Q: How does this starting design, a 67-residue minibinder, sit on its target, the Immunity MXAN-0049 protein domain-containing protein from Myxococcaceae?

Target, possibly one domain of the protein: MPTRYFRLNEAVQAGHWSLGALLDGQGQELEDVTEFTAGRPVSAPATLKLRVREQGRRRDFNVVGAGRTPVVHLRMSSLFAEYAPQEVQLLPVNVKGGSGEYHVLVATRLIRCIDDKASKEIQVWKPEDARPDKADHYRGVIGMRIDPMKVGGFQVFRTWGWSEALIVSEHIKLVLERARVTGADFEEV

Starting design: DKEKEILIKRLFYKFIERVKYAFKQFFKKVKKEEEEKFKPLLEELRQELQNAFMHFLKQVAKVLKMD

Modelled complex:
């Protein structure tokens, strides 16, 4: 039986807080919000801040800003540090208007594993698009499926060509569920 | 109901936030590029907007199924 994998998404629930965009140490919006979801370590991380946009019940897993950047409570980041320490980078973020310790969760592995034939709908950049920098990248993915045989035993990663997808192994999913981490939704891929 | 309305408004705000960022990146790139590269950048913008809208619709569907 191949290992099962899940896309980690922010759960849709009523009553929880809403967080604003990531800010630098001077309170300015970041120029490149995609660096945290690129599937590689951030080499010179800035001081990071967030503000609570709308008050409500706090959650352990939050997705913020235009970059869809995961911001996690220490309850969740400590589990990633324990069970997948070589596959994550945890960047402290100061959440003004909230209590507790939070981190940006950076998956540092980028795996070419999307199964084009098994996925519901795939759109790719074609050579006639005159974008060689987009070769082997997706324009769109609906109903993603991956090929577990290509993952190589990694437990936390982003998918090559569609790096907005944050993937965790079934093992990581169970660890998070047993700890009753809030705000996470798991979609099998 | 009122809770679903609040959540849909939050989702729409997140969608608009992505739209604003996509336009900002498009204009930054167009300012630097020759005219012949304009069409691929416009297609990238269109695709980003389509992806953002489809994400929004998926999330709204989850809200509508919420108890």
């Amino acid at each position: 039986m191949p290992t099962r994998y899940f896309r980690l998404n922010e759960a849709v629930q009523a009553g929880h807080w809403s967080l604003g965009a990531l800010l630098d140490g001077q309170g300015q919006e970041l120029e490149d919000v995609t660096e945290f979801t690129a599937g590689r370590p951030v080499s010179a991380p800035a001081t990071l801040k967030l503000r609570v946009r709308e008050q409500g019940r706090r959650r352990d897993f939050n997705v913020v800003g235009a970059g869809r950047t995961p911001v996690v409570h220490l309850r969740m980041s400590s589990l990633f540090a324990e069970y997948a320490p070589q596959e994550v980078q945890l960047l402290p973020v100061n959440v003004k208007g909230g209590s507790g310790e939070y981190h940006v969760l950076v998956a540092t592995r980028l795996i070419r594993c999307i199964d084009d034939k098994a996925s519901k709908e795939i759109q790719v950049w074609k050579p006639e698009d005159a974008r060689p920098d987009k070769a082997d990248h997706y324009r769109g993915v609906i109903g993603m499926r991956i090929d577990p045989m290509k993952v190589g035993g990694f437990q936390v990663f982003r998918t090559w060509g569609w790096s907005e997808a944050l993937i965790v192994s079934e093992h990581i999913k169970l660890v998070l569920e047993r700890a009753r981490v809030t705000g996470a939704d798991f979609e099998e891929v | 109901d009122k809770e679903k309305e609040i959540l849909i408004k939050r989702l729409f705000y997140k969608f608009i936030e992505r739209v604003k960022y996509a336009f900002k990146q498009f204009f930054k790139k167009v300012k630097k590029e020759e005219e012949e590269k304009f069409k691929p950048l416009l297609e990238e913008l269109r695709q980003e907007l389509q992806n953002a809208f489809m994400h929004f619709l998926k999330q709204v569907a989850k809200v509508l199924k919420m108890d």

A: All structures and outcomes here are computed rather than measured, so any statement about binding is a prediction.

The binder lays two helices against a surface of loops and strands. On helix 1, Leu7 rests against target Gln13 and Ala14, while Arg10 and Lys14 form salt bridges with target Glu54 and Glu10, respectively. On helix 2, Glu43 pairs with target Arg139, Glu44 with target Arg131 and Lys134, and Lys58 with target Glu187. Near that helix's end, Lys62 and Val63 lie against target Val12. The best design so far serves as the template for each variant, and changes always refer to the binder.

Q: What does E43L do, on helix 2?

A: The modelled interface stays about level, and the template is kept. Glu43's salt bridge to target Arg139 disappears, and the leucine leans on target Asp129 instead. Either the new contact compensates, or the charge pair contributes little.

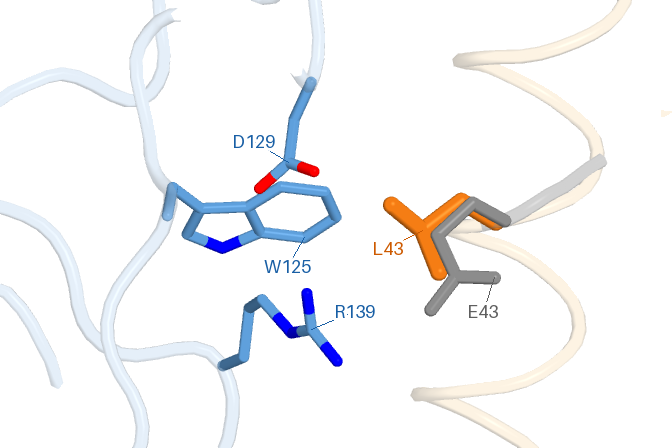
E43L, with the old side chain in gray, the new one in orange, and target Trp125, Asp129 and Arg139 in blue. Each close-up shows one of several predicted models, with close polar atoms joined by dashes; the text goes by what most predictions agree on, which may be fewer bonds.

Q: And E3M, at the beginning of helix 1?

A: There is little difference in the modelled interface, so Glu3 stays. Glutamate and methionine both touch target Ala14, suggesting that this contact needs no charge. Binder Met66 loses touch with target Gln13 at no evident cost.

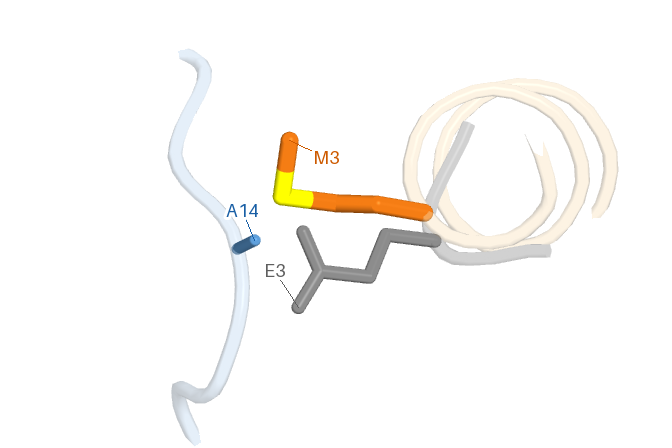
E3M beside target Ala14.

Q: What comes of L7P/E43H?

A: The modelled interface deteriorates, and neither change is kept. The binder cannot be placed reliably, so its new contacts are unknown. Proline lacks a backbone amide hydrogen and could disrupt the helix where Leu7 meets target Gln13 and Ala14. However, histidine also removes the negative charge facing target Arg139, and the effects cannot be separated.

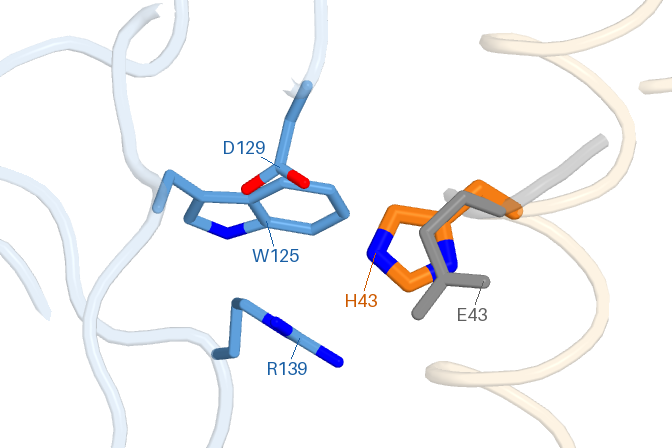
E43H with target Trp125, Asp129 and Arg139.

Q: How does L11Y/Q59L fare?

A: The modelled interface improves greatly, and this variant becomes the template. On helix 1, Leu11 has no consistent partner, whereas the larger tyrosine reaches target Val12. On helix 2, Gln59 grazes target Glu10 and Val12, and its replacement grazes only the valine. Binder Met66 shifts from target Gln13 to Val12, and binder Tyr21 gains target Thr34.

Covering the nonpolar valine plausibly outweighs the salt bridges lost between binder Lys28 and target Glu31, and between binder Lys62 and target Asp185. Neither change appears alone, so the credit belongs to the pair.

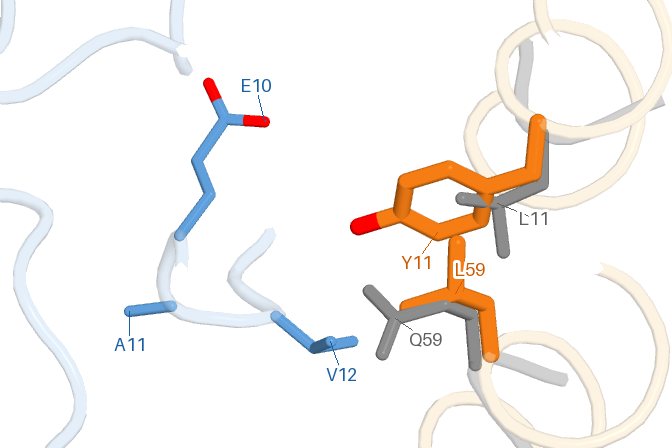
L11Y/Q59L with target Glu10, Ala11 and Val12.

Q: What about K32R, late in helix 1?

A: It improves the modelled interface and is carried forward. Neither lysine nor arginine has a lasting contact with the target here. Binder Met66 regains target Gln13, but the contacts offer no clear explanation for the gain.

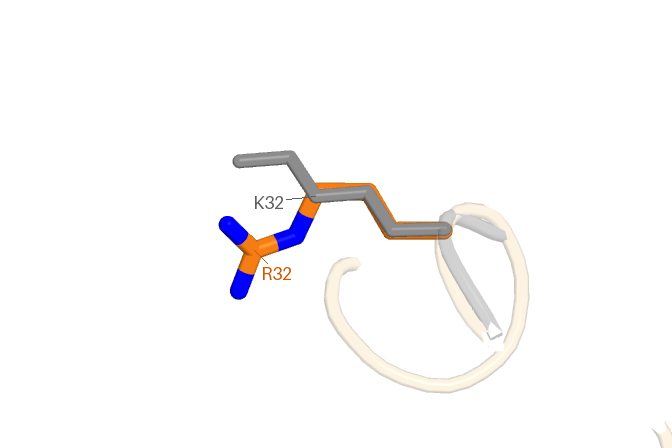
K32R, with no target residue close enough to be drawn.

Q: What happens with V63E, near the end of helix 2?

A: The modelled interface deteriorates sharply, so the template keeps Val63. The valine sits against target Val12, while glutamate finds no stable partner, and binder Lys62 and Met66 lose their hold on Val12 too. A carboxylate is costly to strip of water, which probably makes it a poor neighbour for this nonpolar cluster.

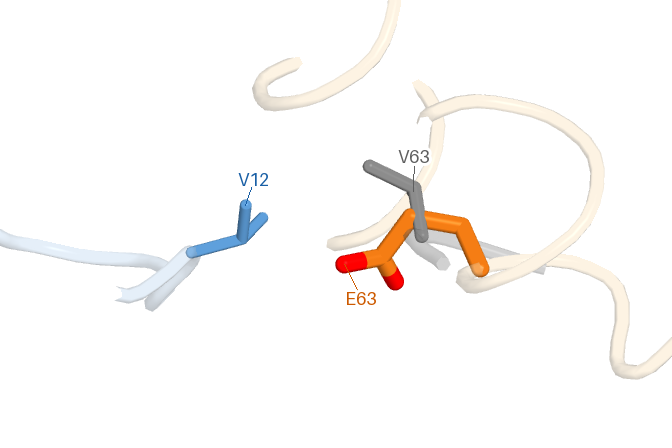
V63E beside target Val12.

Q: And the combination Y13F/E43A?

A: This pair is dropped because the modelled interface deteriorates. Phenylalanine preserves Tyr13's contact with target Arg53 but lacks its hydroxyl. Alanine gives up the salt bridge to target Arg139 and only brushes target Trp125, which binder Glu44 stops touching. Since E43L loses the same bridge harmlessly, the missing hydroxyl or alanine's small size may matter more, though neither is isolated.

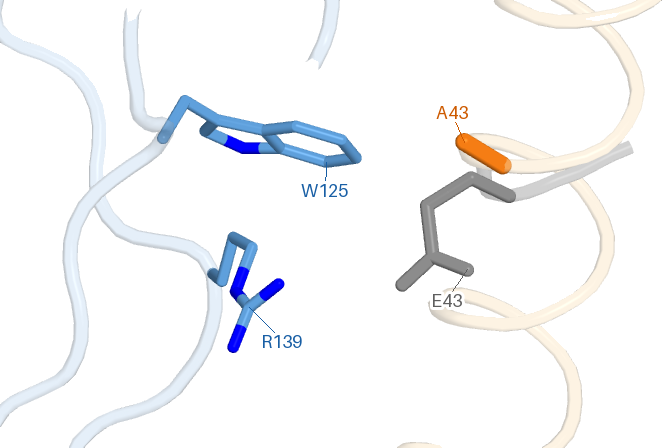
E43A with target Trp125 and Arg139.

Q: What does L7Q do?

A: It causes a large deterioration in the modelled interface, and Leu7 remains. Glutamine makes a hydrogen bond to target His16 in place of leucine's fit against target Gln13 and Ala14. Binder Val63 also parts from target Val12. The likely lesson is that a hydrogen bond, which water could also supply, does not repay the nonpolar contact lost here.

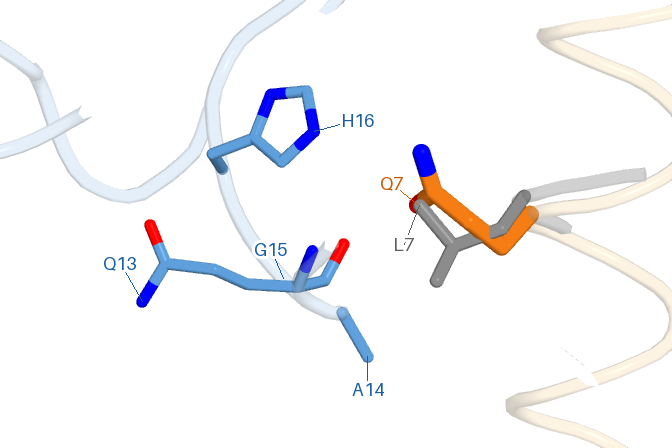
L7Q with target Gln13, Ala14, Gly15 and His16.

Q: How does E43T compare with the template?

A: The modelled interface is essentially unchanged, and the template stands. Threonine forfeits the pairing with target Arg139 and makes only glancing contact with target Trp125. As with leucine, that salt bridge looks dispensable.

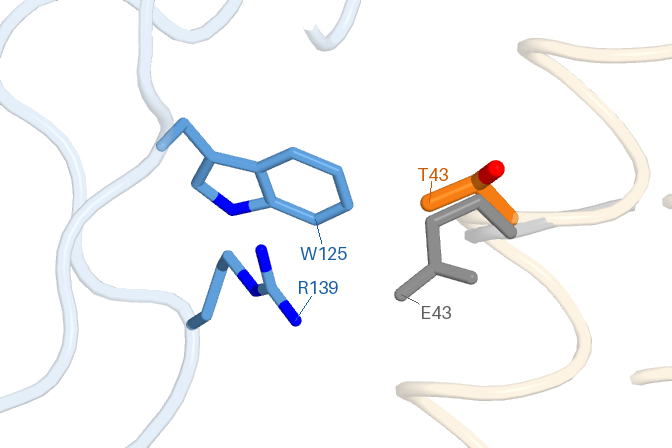
E43T with target Trp125 and Arg139.

Q: What about R18D, midway along helix 1?

A: With aspartate, the modelled interface deteriorates severely, and the change is discarded. Arg18 hydrogen-bonds to the backbone of target Ala66 and lies along target Arg68, despite their like charges. Aspartate trades those contacts for a salt bridge with Arg68. Arginine's reach and broad contact surface seem to be worth more here than opposite charge on a short side chain.

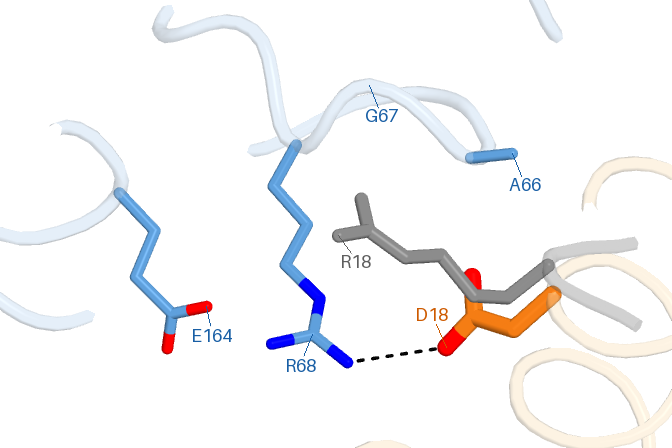
R18D with target Ala66, Gly67, Arg68 and Glu164.

Q: What is the result of K58R/V63L?

A: The modelled interface deteriorates greatly, leaving the template as it is. Arginine retains Lys58's charge but loses its salt bridge to target Glu187. Leucine, like Val63, touches target Val12, though binder Leu7 loses target Gln13 and binder Glu44 loses target Trp125. The missing bridge, leucine's extra bulk, or both could be responsible.

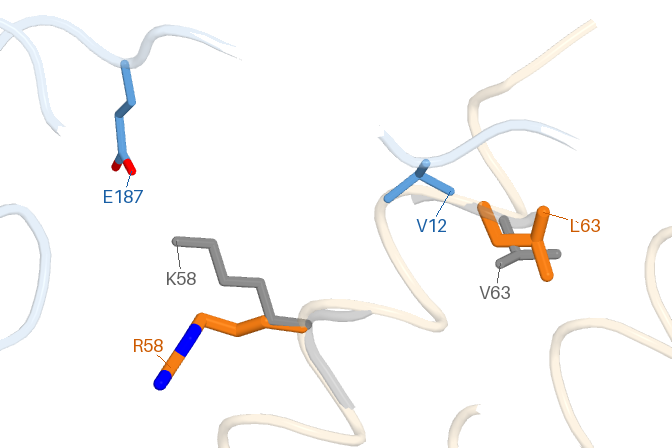
K58R/V63L with target Val12 and Glu187.

Q: And P40S/K58R, both on helix 2?

A: Again the modelled interface deteriorates steeply, and neither is adopted. Serine maintains Pro40's contact with target Arg131, while Arg58 again fails to engage target Glu187. Suspicion falls on the shared K58R, but it never appears alone, and replacing proline could also alter the helix.

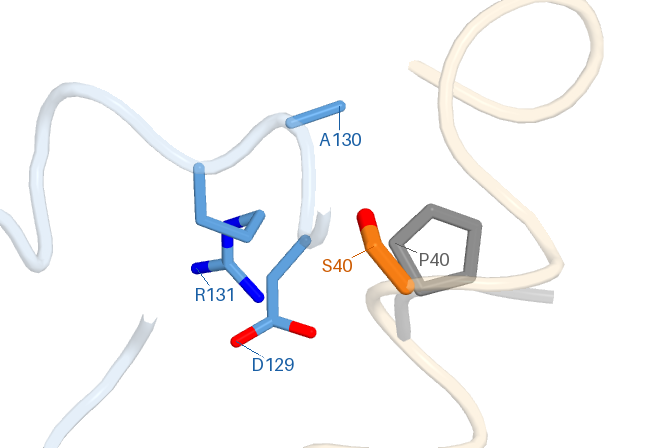
P40S with target Asp129, Ala130 and Arg131.

Q: What does E36H do, early in helix 2?

A: The modelled interface improves, and His36 joins the template. Neither the old nor the new side chain consistently meets the target. Elsewhere, binder Arg18 now rests against target Ala66 instead of hydrogen-bonding to its backbone, and binder His55 leaves target Arg68. These shifts do not clearly account for the gain, which may be indirect.

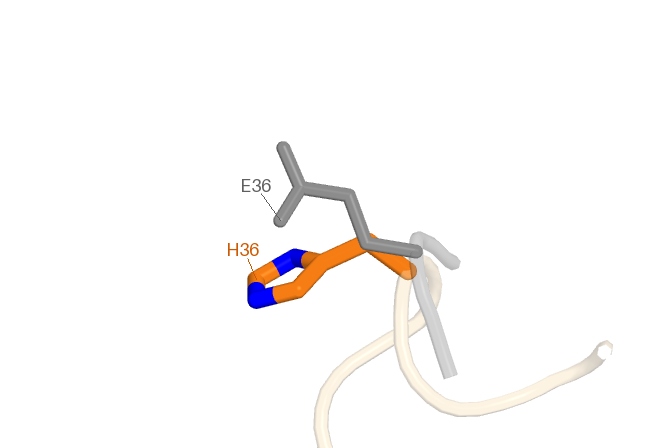
E36H, with no target residue near enough to show.

Q: How does K62Y fare?

A: The modelled interface holds about steady, so Lys62 is retained. Both side chains lie against target Val12, suggesting that lysine's hydrocarbon stem serves about as well as an aromatic ring.

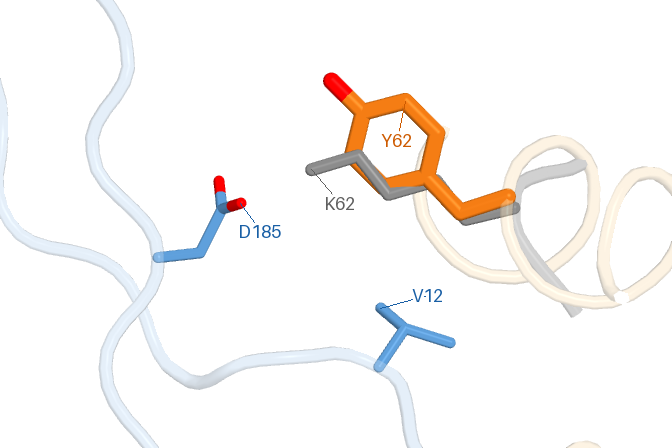
K62Y with target Val12 and Asp185.

Q: And R10M, on helix 1?

A: Here the modelled interface deteriorates, and the template keeps Arg10. Methionine touches target His16 and Ser18, but cannot reproduce arginine's hydrogen bond to the His16 backbone or its salt bridge with target Glu54. This site appears to need the charged tip as well as a long side chain.

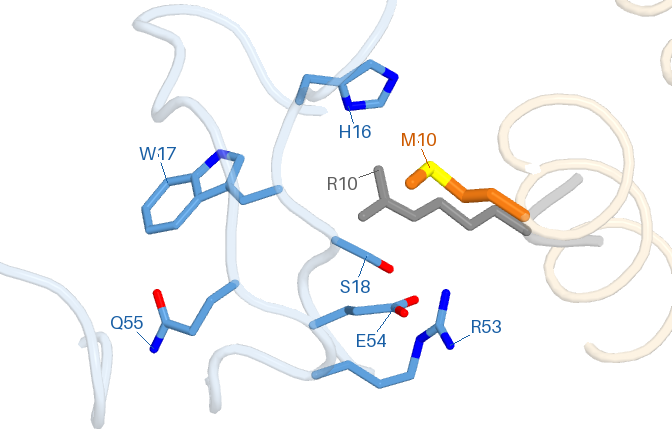
R10M with target His16, Trp17, Ser18, Arg53, Glu54 and Gln55.

Q: Which design is best overall?

A: It is the one carrying L11Y/K32R/E36H/Q59L, whose modelled interface is confidently predicted and greatly improved over the start.

Final design: DKEKEILIKRYFYKFIERVKYAFKQFFKKVKREEEHKFKPLLEELRQELQNAFMHFLKLVAKVLKMD

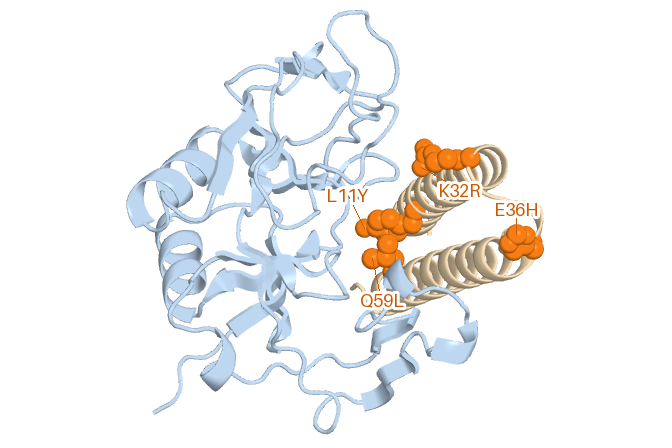
The final complex, with the target in pale blue, the binder in pale orange, and the L11Y/K32R/E36H/Q59L side chains as orange spheres.

Q: What does this target want from a binder?

A: The predictions favor nonpolar cover for the target loop from Val12 to Ala14. On the binder, that means leucine at 7, tyrosine at 11 together with leucine at 59, valine at 63, and either lysine or tyrosine at 62. They also favor arginine at 10, to reach target Glu54 and the His16 backbone, arginine at 18, against target Ala66 and Arg68, and probably lysine at 58, for target Glu187. Binder Arg32 and His36 help for unclear reasons, while position 43 accepts glutamate, leucine or threonine.

Other contacts persist without their importance being tested: binder Lys14 with target Glu10, binder Tyr21 with target Val33, binder Glu44 with target Arg131 and Lys134, and binder Gln47 and Asn51 with the backbone of target Arg139.

The predictions disfavor glutamine at 7, glutamate at 63, methionine at 10 and aspartate at 18. Proline at 7 and arginine at 58 are also suspect, though only from paired changes. Above all, they argue against giving up close side-chain contact merely to gain a hydrogen bond or salt bridge.